A nanobody against a lipocalin-like protein from Chitinophagaceae

The surface covered by this nanobody ran across several strands of its target, a lipocalin-like protein from Chitinophagaceae, and onto the neighbouring loops. Every structure here was computed, and designs were called better or worse from predictions, with no affinity measured.

Target sequence: MKKLVTAFTVLSLLFVFASCKKEKDPVYSIEGYWVGKYGSGSATPASGYSMLIEPGGVLTIADGSKISTSSKAVGTWTMTGNVFKATYTYQNGGSTFSIQANFSNTGKLTDGTWGSGSNVSGSGTWYMDRVN

Starting nanobody: QVQLQESGGGLVQAGGSLRLSCAASGNIGRILFMGWYRQAPGKEREFVASILYIGVTDYADSVKGRFTISRDNAKNTVYLQMNSLKPEDTAVYYCAVNLRLRTDSPSIKTYWGQGTQVTVSS

In silico complex, binder last:
């Protein structure tokens, strides 16, 4: 009686602990597919924005949340510590922009700024989250 | 140059299935994404599905849950599995491939197939 009740209680605790698995937190490199939003000036970012950051310091950026269907720019990126920077130019005679953000290996690009030409700030803000 | 070979179109009854294939060959460089577009008579070409080289997929709302895009990286081939086909899916389906042409340049280019006809009878 007492041993059976104790065994049942211990089994119940083990089952409860086994059922409370911590979600695995992935660790990301900067290279990959990123989706987020940008905005002008102090406006809250609301416009779709995405990029495919590739090995070798190259990237593709899109003015929309779906890179395959949006207007695209191409350019280069660097990272010093966790500070991501890029400069890119829209195709078809388009403008050049530069950006900066703080990278986290939890899949975040935060405190994003953008500017015209080589300026990484002065025109607005952005953020992105890693898709995969 | 880059060549795209599409196959798998045809005539099928509503509720049926077809599988489209598109193989890319030539001086491919790096494939950034591959995808499918379609154009029905009297309509603009519309997006159907895409798959990025990292495996991320996207679908037009009208085909979600019925169509599945997949890729065989070793063959540089994209597939579109089309299930539960409807008469409104009748169109010419075009393969599209977006490539980074050189590893030392940010330049990209999109190549288009000649299209394959899909006809869904009611």
């Amino acid at each position: 009686m007492k041993k059976l009740v104790t065994a049942f209680t211990v089994l119940s605790l083990l089952f409860v602990f086994a059922s409370c698995k911590k979600e695995k937190d992935p660790v990301y490199s900067i290279e990959g597919y990123w989706v987020g939003k940008y905005g002008s000036g102090s406006a809250t970012p609301a416009s779709g924005y995405s990029m495919l950051i590739e090995p070798g310091g190259v990237l593709t950026i899109a003015d929309g949340s779906k890179i395959s269907t949006s207007s695209k720019a191409v350019g280069t990126w660097t990272m010093t510590g966790n500070v991501f920077k890029a400069t890119y130019t829209y195709q078809n005679g388009g403008s050049t922009f530069s950006i900066q953000a703080n990278f986290s290996n939890t899949g975040k690009l935060t405190d994003g700024t953008w500017g015209s030409g080589s300026n990484v700030s002065g025109s607005g803000t952005w953020y992105m989250d890693r898709v995969n | 140059q880059v060549q795209l070979q599409e196959s798998g179109g045809g005539l099928v009854q509503a509720g049926g299935s077809l599988r489209l294939s598109c193989a890319a060959s030539g001086n491919i460089g790096r494939i950034l994404f591959m995808g499918w577009y379609r154009q029905a008579p009297g309509k603009e070409r519309e997006f159907v599905a895409s798959i990025l080289y990292i495996g991320v997929t996207d679908y037009a709302d009208s085909v979600k849950g019925r169509f599945t895009i997949s890729r065989d990286n070793a063959k540089n081939t994209v597939y579109l599995q089309m299930n539960s086909l409807k008469p409104e899916d009748t169109a010419v389906y075009y393969c599209a491939v977006n490539l980074r042409l050189r590893t030392d340049s940010p330049s990209i280019k999109t190549y288009w197939g000649q299209g394959t006809q899909v006809t869904v009878s009611s």

Numbering ran sequentially along each chain, without an antibody scheme. All replacements were in the binder, and each variant was built from and compared with the reference, the best design up to then.

1. I to N at position 54, R to L at 100 and I to V at 108 gave a large predicted loss. The variant could not be placed reliably on the target. In the reference, I54 in CDR2 lay against target Y33 and N132, and I108 in CDR3 against target V74 and Q91. R100, also in CDR3, formed a salt bridge with target E54 and a hydrogen bond to target T60, neither possible for a leucine side chain.

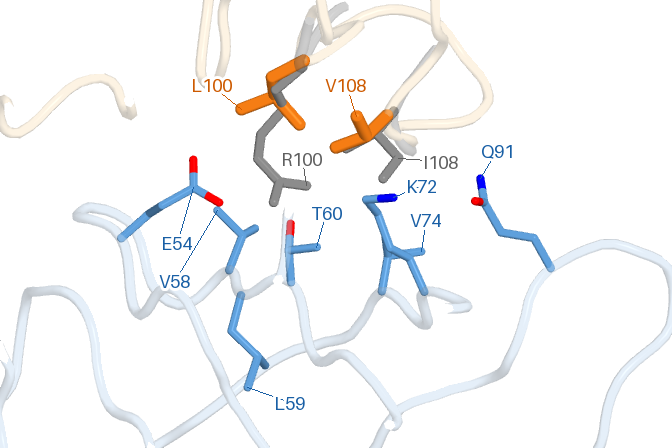
R to L at 100 and I to V at 108, overlaid on the reference pose near target E54, T60, V74 and Q91, with old side chains gray, new ones orange and target residues blue. In every panel, a dashed line is a polar contact in that particular model; some don't hold up in repeat predictions, and the text doesn't count them.

2. With Y to L at position 59, R to Y at 100 and S to K at 105, predicted binding was sharply reduced. Y100 rested on target V58 and V74 and bonded to the backbone of target G75, but the links to target E54 and T60 disappeared. Positions 59 and 105 had little contact before or after, making the missing arginine the likeliest cause.

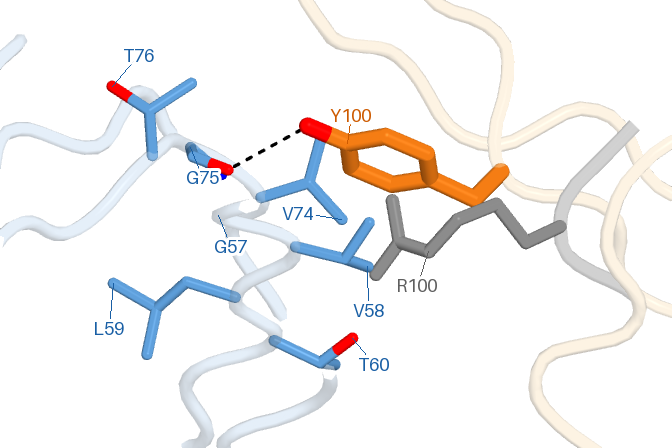
R to Y at 100, with target V58, T60, V74 and G75.

3. The variant with L to M at position 32 and S to W at 105 ranked worse. M32 in CDR1 kept leucine's contact with target L52 and also reached target E54. W105, like serine, only grazed target V58, but its neighbour P106 came off target V74 and G75. The bulky ring may have disturbed CDR3.

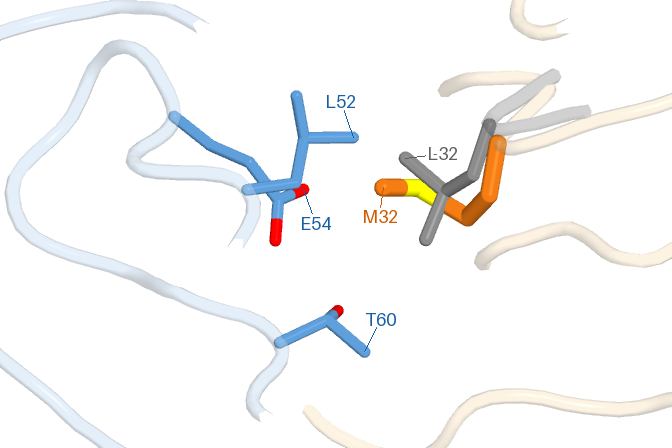
L to M at 32, with target L52, E54 and T60.

4. R to M at position 30, L to K at 32 and I to H at 54 were expected to make a much weaker binder. No dependable pose emerged. Methionine could not reproduce R30's salt bridge with target E54, and polar side chains replaced the hydrophobic ones facing target L52 and Y33. Any of these could have contributed.

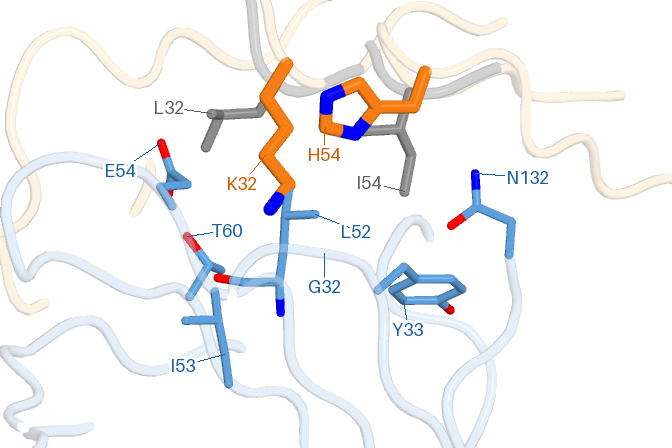
L to K at 32 and I to H at 54, overlaid on the reference pose near target Y33, L52 and N132.

5. F to Y at position 33, D to E at 58 and T to D at 103 improved predicted binding, and this variant became the reference. Binder Y33 kept the ring against target S68 and K72 and added a hydrogen bond to that lysine. In CDR2, D58 had formed a salt bridge with target K66. The longer E58 still lay against K66 but traded the bridge for hydrogen bonds to target Y33, S68 and the backbone of I67 and S68. Position 103 made no lasting contact either way, so the new hydrogen bonds plausibly explained the gain.

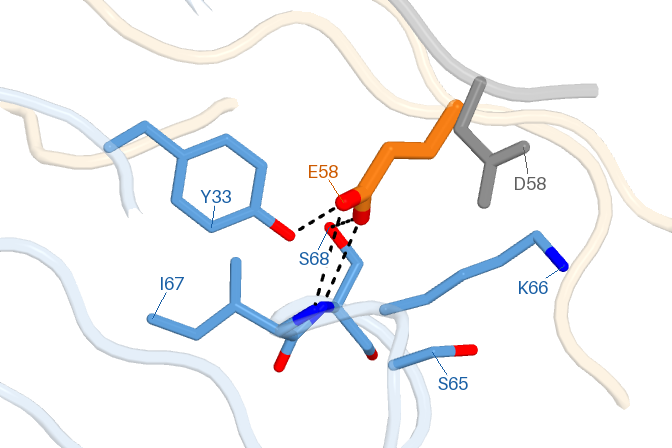
D to E at 58, with target Y33, K66, I67 and S68.

6. A large predicted loss followed S to Y at position 50 and R to S at 100. The binding geometry was left uncertain. S50 in CDR2 had hydrogen-bonded to target S68, where tyrosine may have been too big, and serine at 100 lacked the charge and reach to pair with target E54.

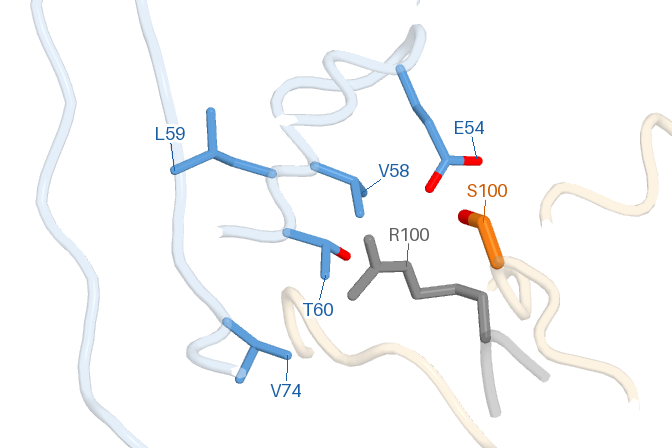
R to S at 100, with target E54, V58 and T60.

7. Combining Y to W at position 33, Y to S at 53 and R to P at 100 ranked far worse. Without a trustworthy pose, the causes could not be separated. The replacements removed the hydroxyl bonded to target K72, the ring lying on target L52 and the charge paired with target E54.

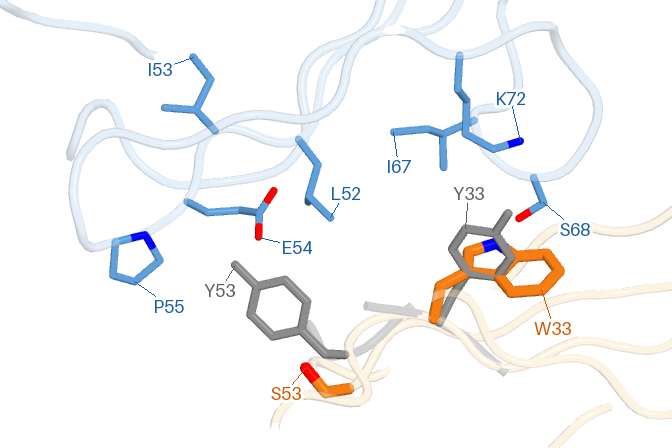
Y to W at 33 and Y to S at 53, overlaid on the reference pose near target L52, S68 and K72.

8. Y to T at position 33, Y to R at 53 and E to I at 58 underperformed badly in silico. This complex could not be modelled with confidence. The rings facing target K72 and L52 were gone, and isoleucine had no polar group to maintain E58's hydrogen bonds with the target loop around S68.

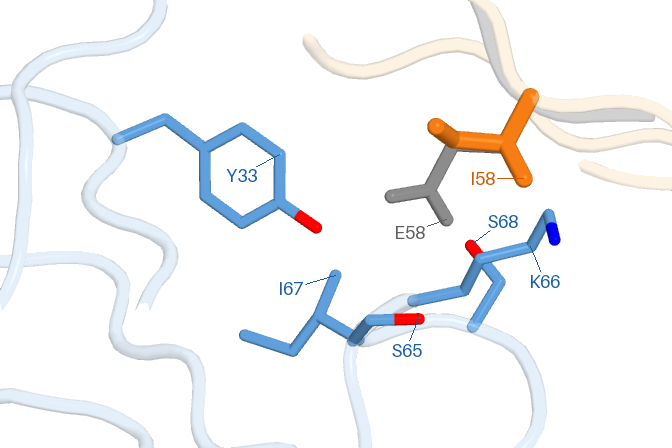
E to I at 58, overlaid on the reference pose near target Y33, K66, I67 and S68.

9. Predicted binding was reduced by Y to F at position 33, E to D at 58 and D to P at 103. The first two restored the starting residues: the hydrogen bond to target K72 vanished, and D58 recovered its salt bridge with target K66 at the cost of glutamate's hydrogen bonds. P103 merely brushed target P55 and V58. The bridge seemed a poor substitute for those bonds.

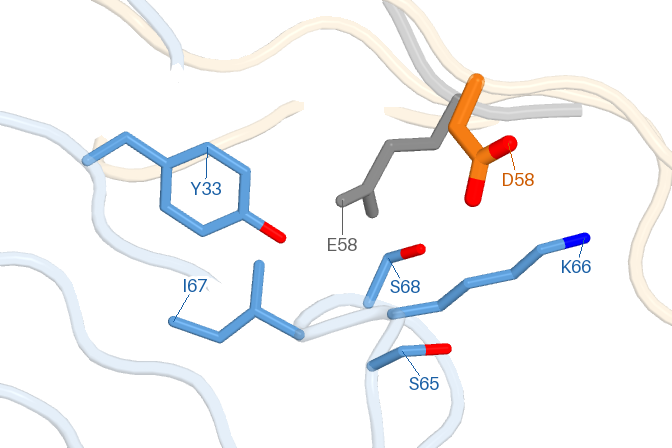
E to D at 58, with target Y33, K66, I67 and S68.

10. Y to L at position 33 with S to P at 50 was expected to be a weaker binder. L33 touched target S68 but no longer K72, and P50 kept contact with target S68 without serine's hydrogen bond. Framework F47 also left that residue. New contacts from binder Y53 and Y59 apparently did not compensate.

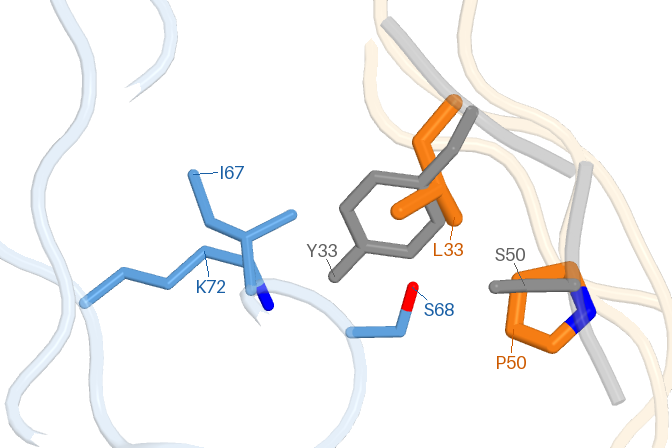
Y to L at 33 and S to P at 50, with target I67, S68 and K72.

11. Y to F at position 33 and N to L at 98 produced a predicted gain, and both were carried forward. F33 gave up the hydrogen bond to target K72 but lay against target I67, S68 and K72. N98 in CDR3 had made no stable contact, whereas L98 settled against target K72, as did binder I108. Lysine has a long hydrocarbon stem, and covering it probably helped. The hydroxyl at 33 was evidently dispensable here.

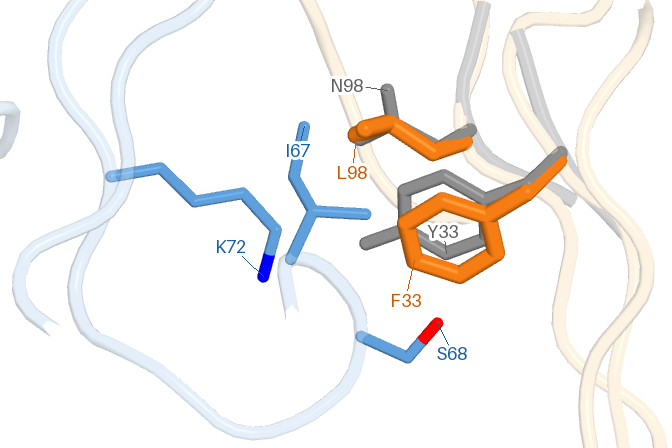
Y to F at 33 and N to L at 98, with target I67, S68 and K72.

12. S to Q at position 50, L to I at 52 and Y to W at 53 sharply reduced predicted binding. Q50 bonded to the backbone of target S65 and I67 instead of to S68. Binder I52 kept target Y33 but lost I67, while W53 stayed on target L52 and added P55. Binder F33 moved from target S68 and K72 to target Y33, suggesting that the altered CDR2 had shifted the fit.

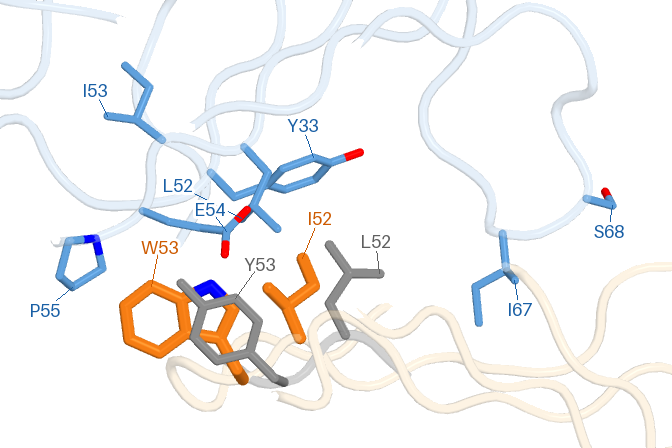
L to I at 52 and Y to W at 53, with target Y33, L52, P55 and I67.

13. F to Y at position 33, S to G at 105 and P to L at 106 outperformed the reference in silico and replaced it. Binder Y33 regained the hydrogen bond to target K72, now alongside L98. G105 still only skimmed target V58, and L106 took over proline's contacts with target V74 and G75. The hydrogen bond was the clearest addition, though the CDR3 replacements may have shared the credit.

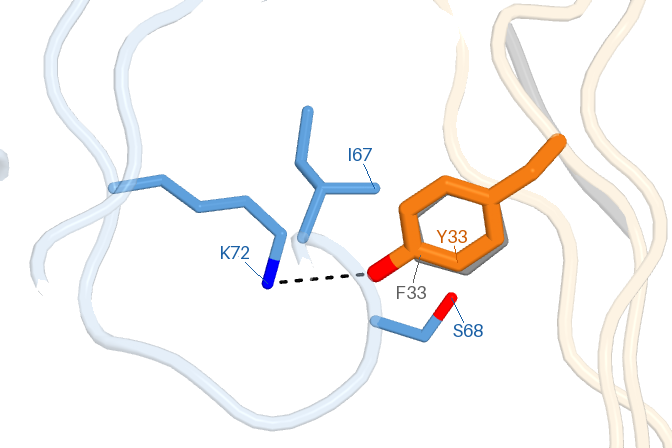
F to Y at 33, with target I67, S68 and K72.

14. I to P at position 54 with R to Y at 100 ranked far worse. P54 lost hold of target Y33 and N132. Y100 hydrogen-bonded to target E54 and T60 but, being neutral, could not keep the salt bridge. Binder Y33 also lost its bond to target K72, and binder L52 left target Y33, so the disturbance spread beyond the replaced positions.

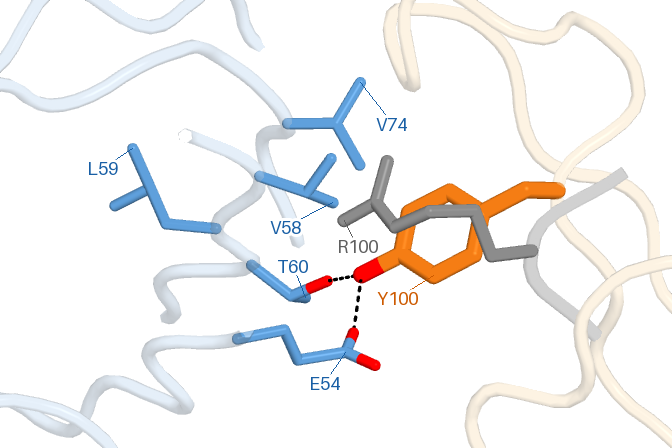
R to Y at 100, with target E54, V58 and T60.

15. Y to W at position 53, I to A at 54 and L to V at 98 gave a predicted loss. W53 preserved the contact with target L52. A54 bonded to target N132 through its backbone but no longer covered target Y33, and V98 fell short of target K72. Shortening these hydrophobic side chains was the probable cost.

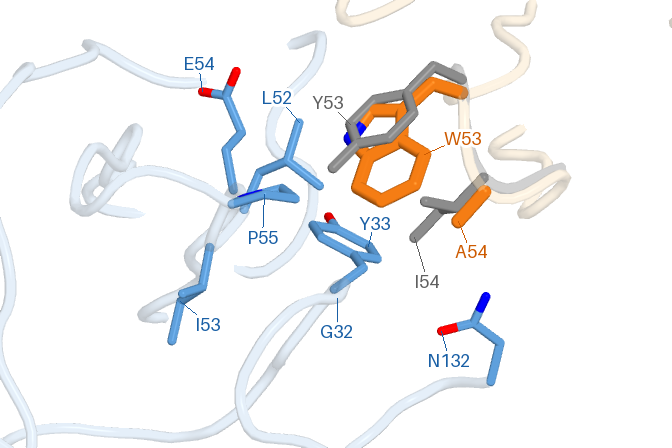
Y to W at 53 and I to A at 54, with target Y33, L52 and N132.

The best design overall was variant 13, which ranked far better than the start and had a confidently predicted interface. It carried F to Y at position 33, D to E at 58, N to L at 98, T to D at 103, S to G at 105 and P to L at 106.

Final nanobody: QVQLQESGGGLVQAGGSLRLSCAASGNIGRILYMGWYRQAPGKEREFVASILYIGVTEYADSVKGRFTISRDNAKNTVYLQMNSLKPEDTAVYYCAVLLRLRDDGLSIKTYWGQGTQVTVSS

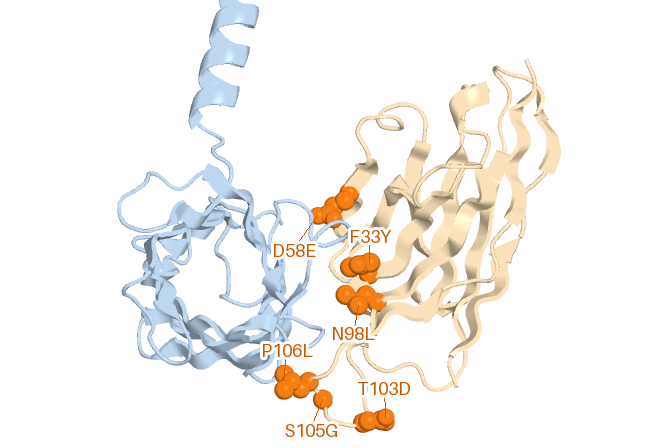
The final complex, with the target pale blue, the binder pale orange and side chains differing from the start as orange spheres.

Replacements always came in groups, so what this target wanted at any one position remained an inference. The predictions favored arginines at binder positions 30 and 100 facing target E54; every variant lacking either ranked far worse. At the target loop around S68, they favored a small hydrogen-bonding serine at 50 and a glutamate at 58, long enough to reach the backbone. Around target K72, they favored an aromatic ring at 33, tyrosine in the best design, with leucine at 98. Hydrophobic side chains completed the interface: binder L52, I54 and V56 over target Y33, binder L32 and Y53 on target L52, and binder L106 and I108 at target V74. The replacements to avoid, by these predictions, were those that removed either arginine, enlarged serine 50 or took away its hydroxyl, put a non-aromatic residue at 33, or made 54 small or polar.